# Mutating a minibinder against a DUF4265 domain protein

Our target is a DUF4265 domain-containing protein from Betaproteobacteria.

Target sequence: MEERTELAAHHHVGVAVDGATAGGVELVPAQPQTDGNWLLLRSPLYALQLAAGDTIRLADNEAGAFEVIARGGNVAVHFFLAESESDDLQATASAVNRLAPEIARLGGRLDGQTAGLIVYTVPVKAGFSAIENVLAAAVSEFPGAQWQYANVYDTTTGEPLRWWE

Starting minibinder: MSEVERIVKQLEKLLELIKEKDEEERKAYLRRWLRSQYPRARKEAEDFIEENGLEDKPIEYVEKYIKYLKKEYLGQ

Computed backbone of the complex, before any changes:
């Protein structure tokens, strides 16, 4: 019986969301690797310090603690619509459609969305200045929108992660 | 550690790092720091830049913002 390639794409791992209470674990699509590691297939919606293409190892508990074993070369960007649109799925879908060509020009892609929140994955080779220019223009087009990098600073130590150097 | 103490620690580390950089790199590190802050903290930091005319002065900005945060929030 021929095994479907889609079965490997259905694995998910739980990663801790920064500052979360008990049960603050986000399920992220991932592919098992050798030695018990996991390759993240998409950048998380909520968890920080991670992006698609990263290889992680999970702690042997269900709290979602992780160690990054290798970086995949992607920057994760969180884009938030205005608070008035934070529960508006249709406004979010419209923003996704509107921004898609600009994200694609950076070599990036859409990795996730929920009402009021969009996650993009962008190769660091695009350059931070190019990413910042595109997102500044996006914010000017969507009044009240905000954006942040998800994986450029260590949220615990406050130091730049510097994996791109 | 309070949120403000954490931000001050971040800025002290940023200051040490950017002193070794040329001016374009200093600005780039500062922009990446600002863009790694959640919206409320970023807005306060950006307001301080604007109110004090520090848009193109990354070393002076970081030094003055550290002093401001310590005085206003940490009683120093």
């Amino acid at each position: 019986m021929e095994e479907r390639t889609e079965l490997a794409a259905h694995h998910h791992v739980g990663v801790a969301v920064d500052g979360a209470t008990a049960g603050g674990v986000e399920l992220v699509p991932a592919q098992p690797q050798t030695d018990g590691n996991w390759l993240l297939l998409r950048s998380p919606l909520y968890a920080l310090q991670l992006a698609a293409g990263d290889t992680i190892r999970l702690a042997d508990n269900e709290a979602g603690a992780f160690e990054v074993i290798a970086r995949g070369g992607n920057v994760a960007v969180h884009f938030f619509l205005a608070e008035s649109e934070s529960d508006d799925l249709q406004a979010t879908a419209s923003a996704v459609n509107r921004l898609a060509p600009e994200i694609a020009r950076l070599g990036g892609r859409l990795d996730g969305q929920t009402a009021g929140l969009i996650v993009y994955t962008v190769p660091v080779k695009a350059g931070f200045s190019a990413i910042e220019n595109v997102l500044a223009a996006a914010v000017s087009e969507f009044p009240g929108a905000q954006w942040q990098y998800a994986n450029v600073y260590d949220t615990t130590t406050g130091e730049p992660l510097r994996w791109w150097e | 550690m309070s949120e403000v103490e954490r931000i001050v620690k971040q800025l002290e580390k940023l200051l040490e790092l950017i002193k070794e950089k040329d001016e374009e790199e200093r600005k780039a590190y500062l922009r990446r720091w600002l863009r790694s802050q959640y919206p409320r903290a970023r807005k306060e930091a950006e307001d301080f830049i604007e109110e004090n005319g520090l848009e193109d002065k990354p070393i002076e900005y970081v030094e003055k913002y550290i002093k401001y945060l310590k005085k206003e929030y940490l009683g120093q």

Every structure here is a prediction, and every statement about binding is inferred from those predictions, with nothing measured.

## Serine 36 to alanine

We begin with the starting design as the parent and change serine 36, in the binder's second helix, to alanine. Computed binding goes down. Both side chains rest against the target's Tyr153, but in the mutant the binder's Arg32 slips off the target's Val152. The serine hydroxyl may help this stretch sit properly. We keep serine.

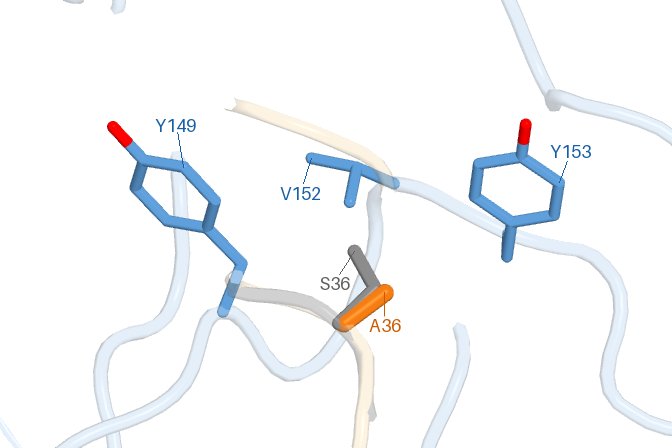
Serine 36 to alanine beside target Tyr149, Val152 and Tyr153, with the old side chain in gray, the new one in orange and target residues in blue. Throughout, dashed lines are the polar contacts of just the one model drawn; a bond that most other predictions lack is treated as absent in the text.

## Glutamine 37 to asparagine

Shortening loop residue glutamine 37 to asparagine is predicted to impair binding. Either amide only grazes the target's Gln148, and the binder's Arg32 even gains a contact with target Trp164. The contacts don't explain the loss, and glutamine stays.

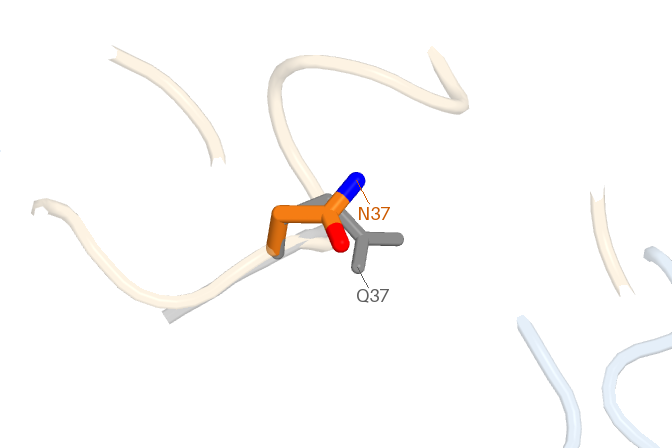
Glutamine 37 to asparagine, with no target residue near enough to be drawn.

## Arginine 32 to valine, tyrosine 38 to phenylalanine

Now we pair arginine 32 to valine, in the second helix, with tyrosine 38 to phenylalanine, in the following loop. Predicted binding is sharply reduced, and the mutant cannot be placed reliably on the target. In the parent, Arg32 lies against the target's Phe128, Tyr149 and Val152, while Tyr38 just brushes its Gln148. Losing arginine's long reach is the likelier cause, though the pair doesn't isolate it. We take neither.

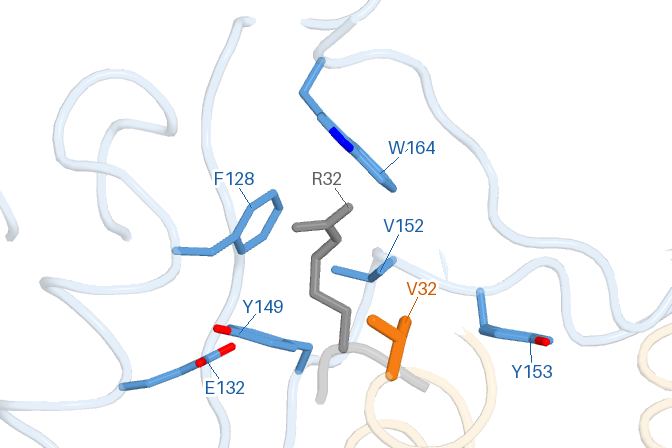
Arginine 32 to valine, with target Phe128, Tyr149, Val152 and their neighbors.

## Lysine 21 to methionine, arginine 32 to valine

Here lysine 21 to methionine, in a loop, accompanies arginine 32 to valine. The pair is predicted to destabilize the complex severely, and again no dependable binding mode emerges. Methionine removes a positive charge near the target's Arg162, which ought to ease repulsion. Suspicion therefore grows around the valine these two mutants share. The parent is unchanged.

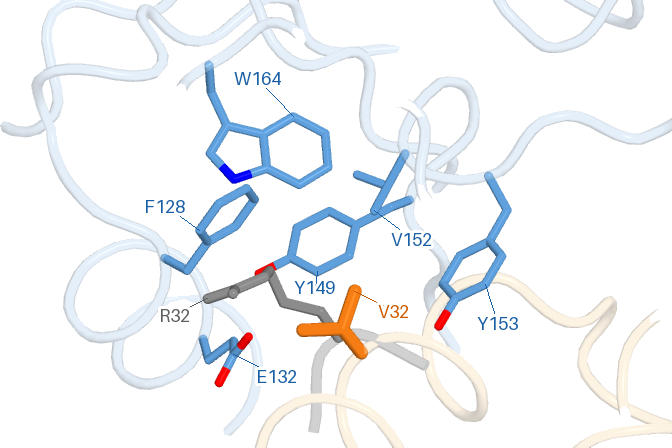
Arginine 32 to valine, near target Phe128, Tyr149, Val152 and Trp164.

## Leucine 14 to methionine

With leucine 14 to methionine, in the first helix, computed binding goes down steeply. Leucine hardly reaches the target's Tyr153, yet the mutant has no convincing docked arrangement. Perhaps the branched leucine supports the binder's own fold better than flexible methionine does; its target contact can't tell us. Leucine remains.

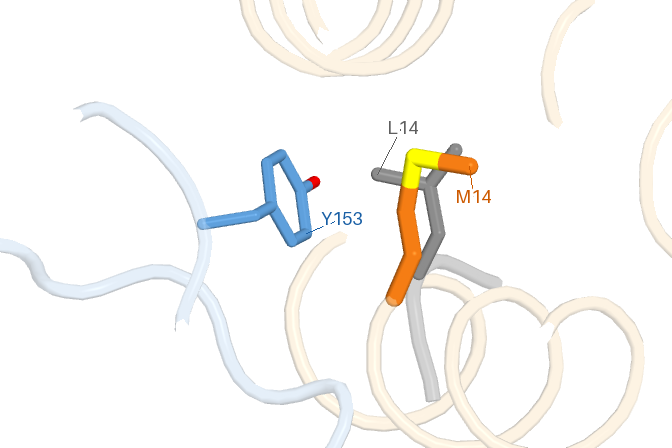
Leucine 14 to methionine, next to target Tyr153.

## Arginine 31 to asparagine, arginine 35 to leucine

In the second helix, arginine 31 to asparagine together with arginine 35 to leucine is predicted to be harmful. At 31, a salt bridge to the target's Glu132 becomes a hydrogen bond. Leu35 keeps the packing on target Trp147 and Tyr149 and the backbone hydrogen bond with Tyr149, and adds contact with Glu132, but loses the hydrogen bond to Trp147's backbone. The binder's Arg42 also loses its hydrogen bond to target Gln146. Any of these losses could matter, and we discard both mutations.

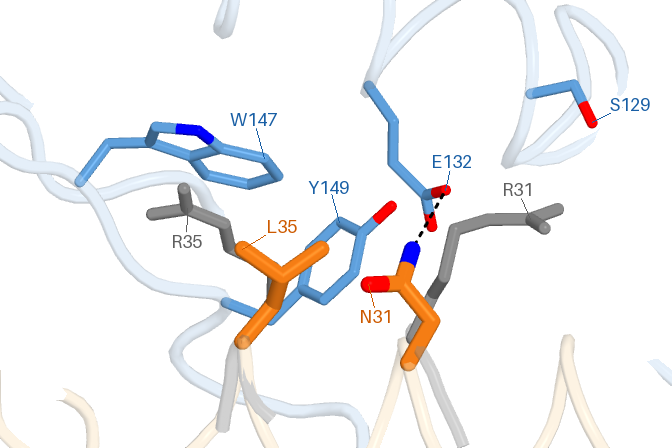
Arginine 31 to asparagine and arginine 35 to leucine, with target Ser129, Glu132, Trp147 and Tyr149.

## Tyrosine 29 to glutamate

Changing tyrosine 29, also in the second helix, to glutamate is predicted to improve binding. Tyrosine hydrogen-bonds to the target's Glu165, and glutamate replaces that bond with a nearby like charge, which by itself cannot explain a gain. The target's Arg162 is also in the neighborhood, so attraction to it may compensate. This mutant becomes the parent.

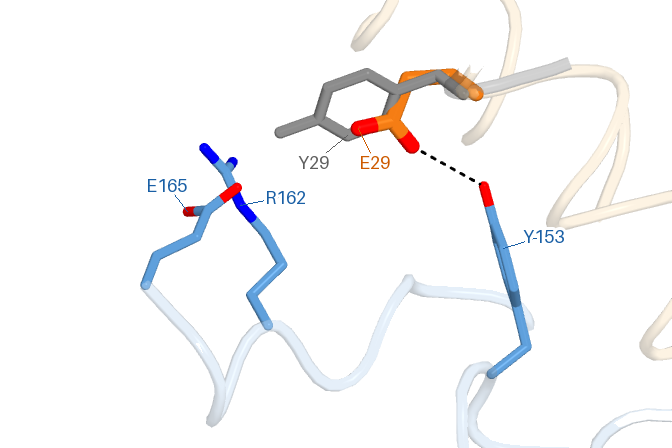
Tyrosine 29 to glutamate, with target Tyr153, Arg162 and Glu165.

## Leucine 17 to phenylalanine, arginine 32 to valine

We combine leucine 17 to phenylalanine, in the first helix, with arginine 32 to valine. Predicted binding is greatly reduced. Where leucine skims the target's Pro160 and Arg162, phenylalanine presses on Arg162. Valine retains arginine's contacts with target Phe128 and Val152 and also meets Tyr149, so the contacts give no clear reason. Still, Val32 has now accompanied a large loss with three different partners, suggesting that a short, branched side chain suits this helical position poorly. Neither mutation is kept.

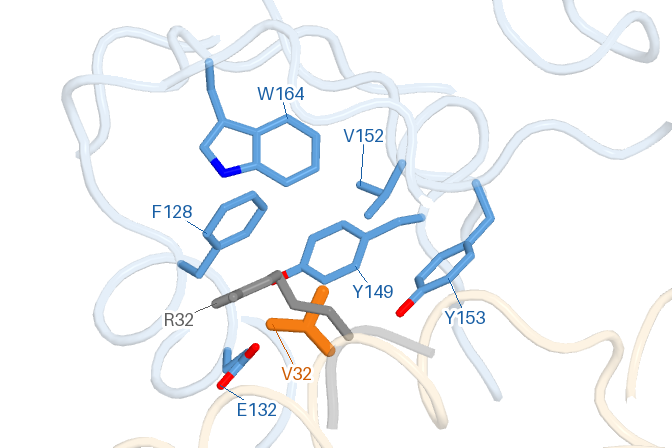
Arginine 32 to valine, facing target Phe128, Tyr149 and Val152.

## Arginine 35 to histidine

When arginine 35 goes to histidine, computed binding goes up. The hydrogen bond to the backbone of the target's Trp147 disappears, while the packing on Trp147 and Tyr149 and the backbone bond with Tyr149 survive. So the lost bond looks dispensable, and a compact ring may settle against these aromatic strand residues more readily than flexible arginine. We carry His35 forward alongside Glu29.

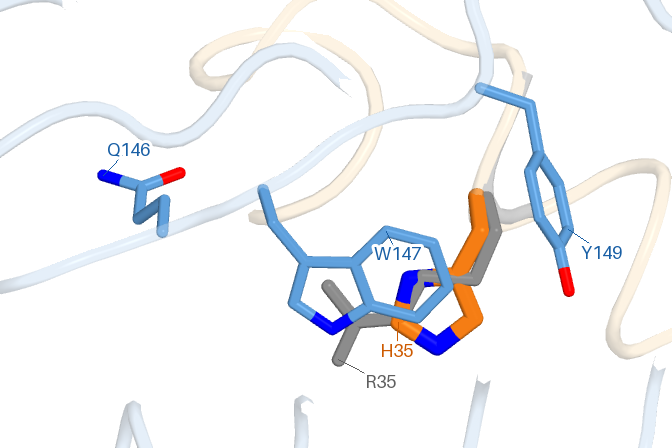
Arginine 35 to histidine, with target Gln146, Trp147 and Tyr149.

## Arginine 42 to serine

Arginine 42 to serine, in the third helix, leaves predicted binding essentially unchanged. Arginine lies against the target's Gln146 and hydrogen-bonds to it, whereas serine makes no lasting contact. Water may satisfy these polar groups about as well as they satisfy each other. With nothing gained, we stay with the parent.

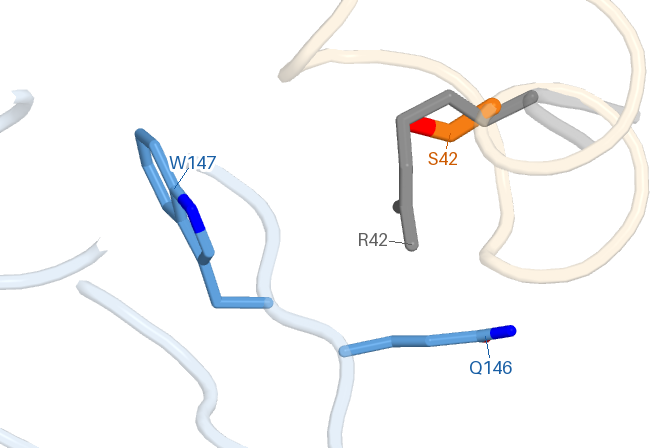
Arginine 42 to serine, near target Gln146 and Trp147.

## Leucine 17 to methionine

Replacing leucine 17 with methionine is predicted to be harmless, though no real help. Methionine settles onto the target's Pro160, which leucine only skims, but the binder's Lys13 loses a hydrogen bond to the backbone of target Thr157. These effects may cancel. We keep leucine.

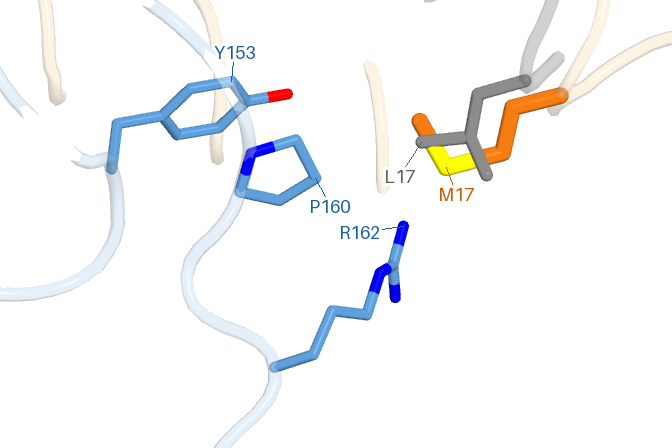
Leucine 17 to methionine, with target Tyr153, Pro160 and Arg162.

## Lysine 21 to arginine

For lysine 21 to arginine, computed binding stays about level. Arginine forms a salt bridge with the target's Glu165 but, like lysine, puts a positive charge close to its Arg162. On such a mixed patch, a new ion pair may be worth little. Lysine stays.

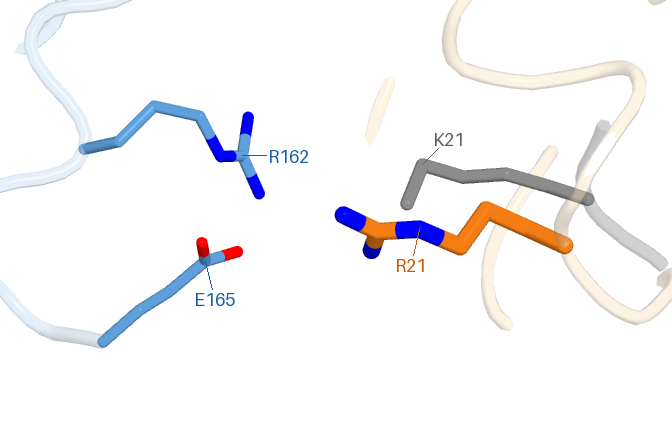
Lysine 21 to arginine, with target Arg162 and Glu165.

## Tyrosine 38 to arginine, arginine 42 to serine

Next, tyrosine 38 to arginine joins arginine 42 to serine, and the pair is predicted to stabilize the complex. Tyr38 lightly touches the target's Leu48 and Gln148, and Arg38 only the latter. Ser42 again gives up target Gln146, and the binder's Arg32 now sits near the like charge of target Arg162. None of this explains the gain. Since Ser42 alone made no difference on this same parent, Arg38 is probably responsible, by itself or in combination. Both enter the parent.

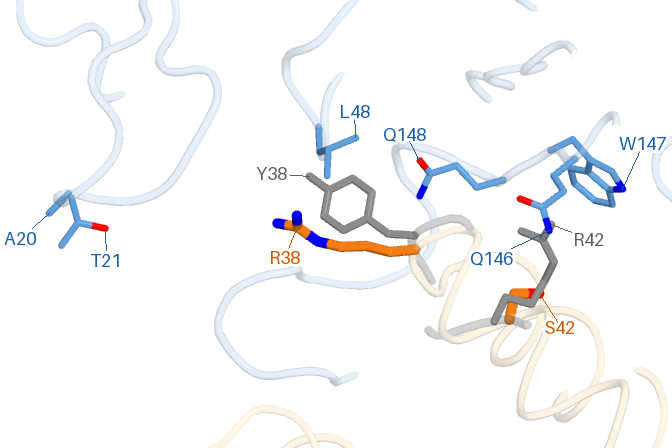
Tyrosine 38 to arginine and arginine 42 to serine, with target residues including Leu48, Gln146 and Gln148.

## Arginine 31 to glutamate, proline 39 to glutamate

We introduce arginine 31 to glutamate and, in the third helix, proline 39 to glutamate. Together they are predicted to be very harmful. Glu31 still lies against the target's Glu132, but the salt bridge has become a meeting of negative charges. Proline packs against target Phe80 and Gln146, while Glu39 only glances off them and Gln148. The binder's His35 gains a hydrogen bond to the backbone of target Trp147, apparently too little to compensate. Charge reversal and lost packing are both plausible causes, and we keep neither mutation.

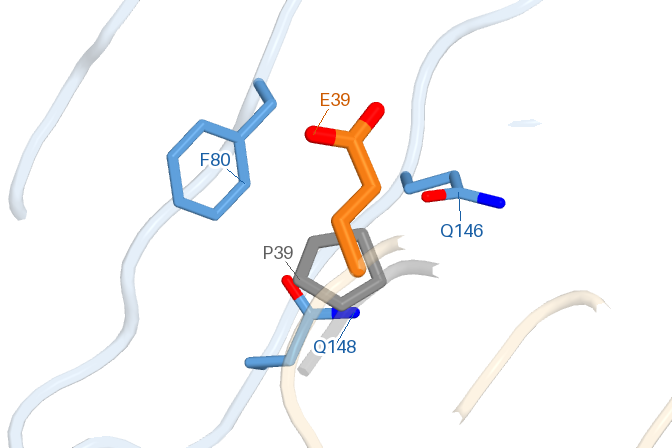
Proline 39 to glutamate, with target Phe80, Gln146 and Gln148.

## Serine 36 to glycine

Taking serine 36 down to glycine reduces predicted binding. Firm contact with the target's Tyr153 fades to a faint touch on Tyr149 and Tyr153, and glycine may also loosen the helix. Alanine kept that packing and still fell short, so the hydroxyl both substitutes lack may matter. Serine stays.

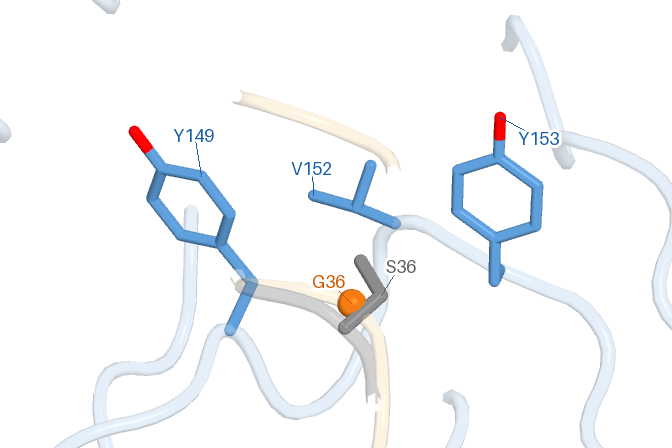
Serine 36 to glycine, with target Tyr149, Val152 and Tyr153.

## Leucine 17 to lysine

After leucine 17 to lysine, predicted binding is much the same. In this parent, leucine rests on the target's Arg162. Lysine finds no stable partner, and the binder's Pro39 loses contact with target Gln146. Taken with methionine, this suggests that position 17 contributes little. We retain leucine.

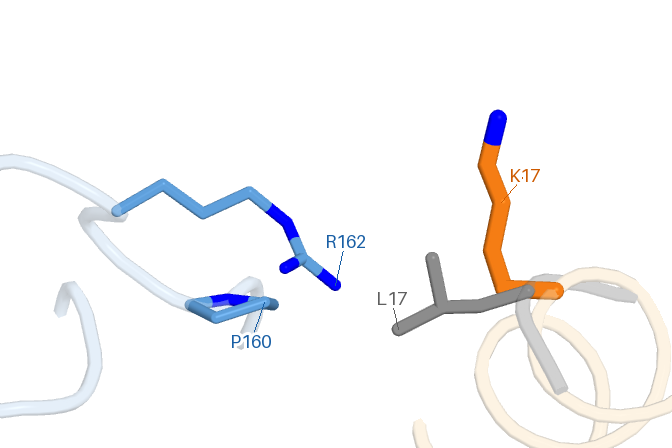
Leucine 17 to lysine, near target Pro160 and Arg162.

## Arginine 32 to tryptophan, histidine 35 to phenylalanine

Arginine 32 to tryptophan with histidine 35 to phenylalanine is predicted to be roughly neutral. Tryptophan preserves the packing on the target's Phe128, Val152 and Trp164, adds Tyr153, and removes a positive charge near Arg162, although the binder's Lys21 now approaches that residue. Phenylalanine keeps histidine's contacts and adds target Glu132. Position 32 may need bulk more than charge, but the two mutations could be offsetting each other. The parent stands.

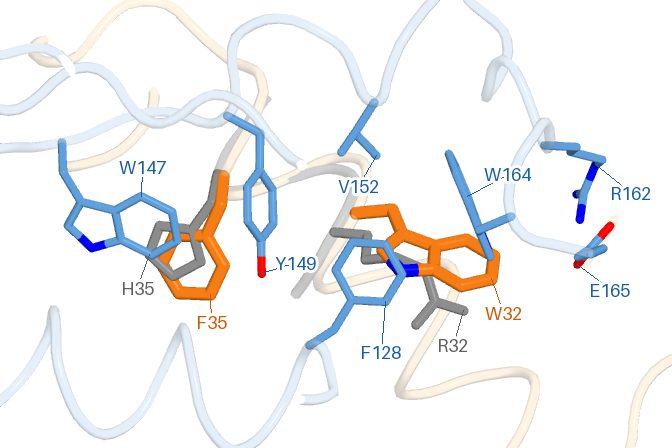
Arginine 32 to tryptophan and histidine 35 to phenylalanine, with target residues including Phe128, Trp147, Tyr149, Val152 and Trp164.

## Glutamine 10 to arginine, glutamine 37 to asparagine

With glutamine 10 to arginine, in the first helix, plus glutamine 37 to asparagine, computed binding goes down. Arg10 keeps the contact with the target's Gly158 and adds a hydrogen bond to the backbone of its Thr155. Asn37 brushes target Tyr153 instead of Gln148. Among other shifts, the binder's Glu29 trades the salt bridge it makes with target Arg162 in this parent for a hydrogen bond to Tyr153. Asn37 was unfavorable alone on the starting design, so it may be the cause here too. We keep both glutamines.

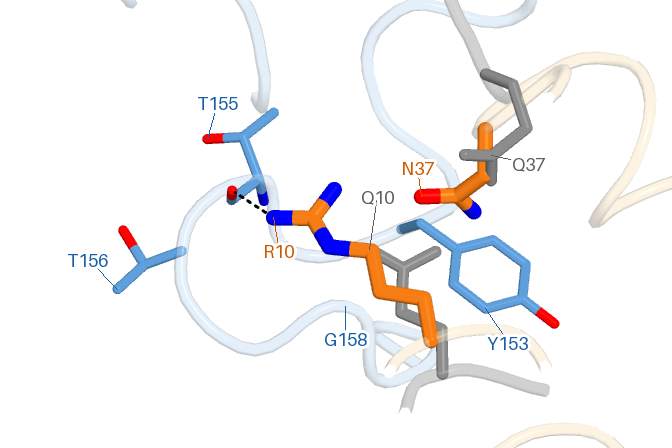
Glutamine 10 to arginine and glutamine 37 to asparagine, with target Tyr153, Thr155, Thr156 and Gly158.

## What this target asks of a binder

The best design carries tyrosine 29 to glutamate, arginine 35 to histidine, tyrosine 38 to arginine and arginine 42 to serine. Its predicted binding is far better than the starting design's, and its interface is modelled with confidence.

Final sequence: MSEVERIVKQLEKLLELIKEKDEEERKAELRRWLHSQRPRASKEAEDFIEENGLEDKPIEYVEKYIKYLKKEYLGQ

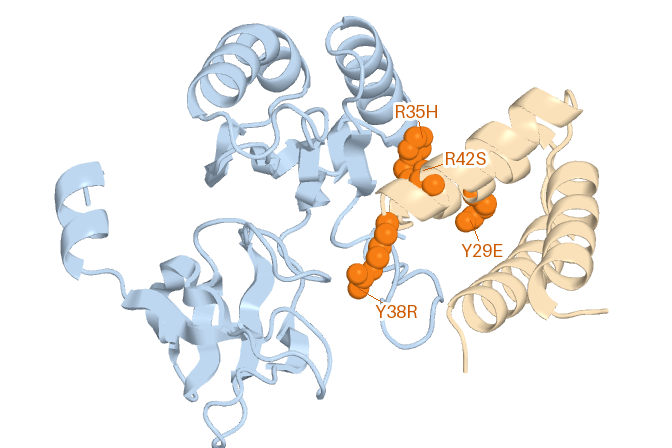
The final complex, with the target in pale blue, the binder in pale orange and the side chains that differ from the start as orange spheres.

The predictions favor an interface carried by the binder's second helix. They favor a large side chain at 32, covering the target's Phe128, Val152 and Trp164. At 35 they favor histidine, lying against target Trp147 and Tyr149 while its backbone hydrogen-bonds to Tyr149. Tryptophan at 32 and phenylalanine at 35 are tolerated together. Serine is preferred at 36, against target Tyr153, which the binder's untested Trp33 also contacts.

Around this center, the predictions favor complementary charges: binder Arg31 with target Glu132, and binder Glu29 with target Arg162, despite nearby Glu165. On the flanks, the binder's Pro39 rests on target Phe80 and Gln146, while its Gln10 and Lys13 meet target Gly158 and Glu159. Arg38 with Ser42 is favored for reasons the contacts leave open. Positions 17, 21 and 42 each accept some substitution with little computed effect.

The predictions argue against alanine or glycine at 36, methionine at 14 and asparagine at 37, even though the latter two positions scarcely reach the target. They also warn against valine at 32, glutamates at 31 and 39, and asparagine at 31 with leucine at 35, although each of these mutations was seen only as part of a pair.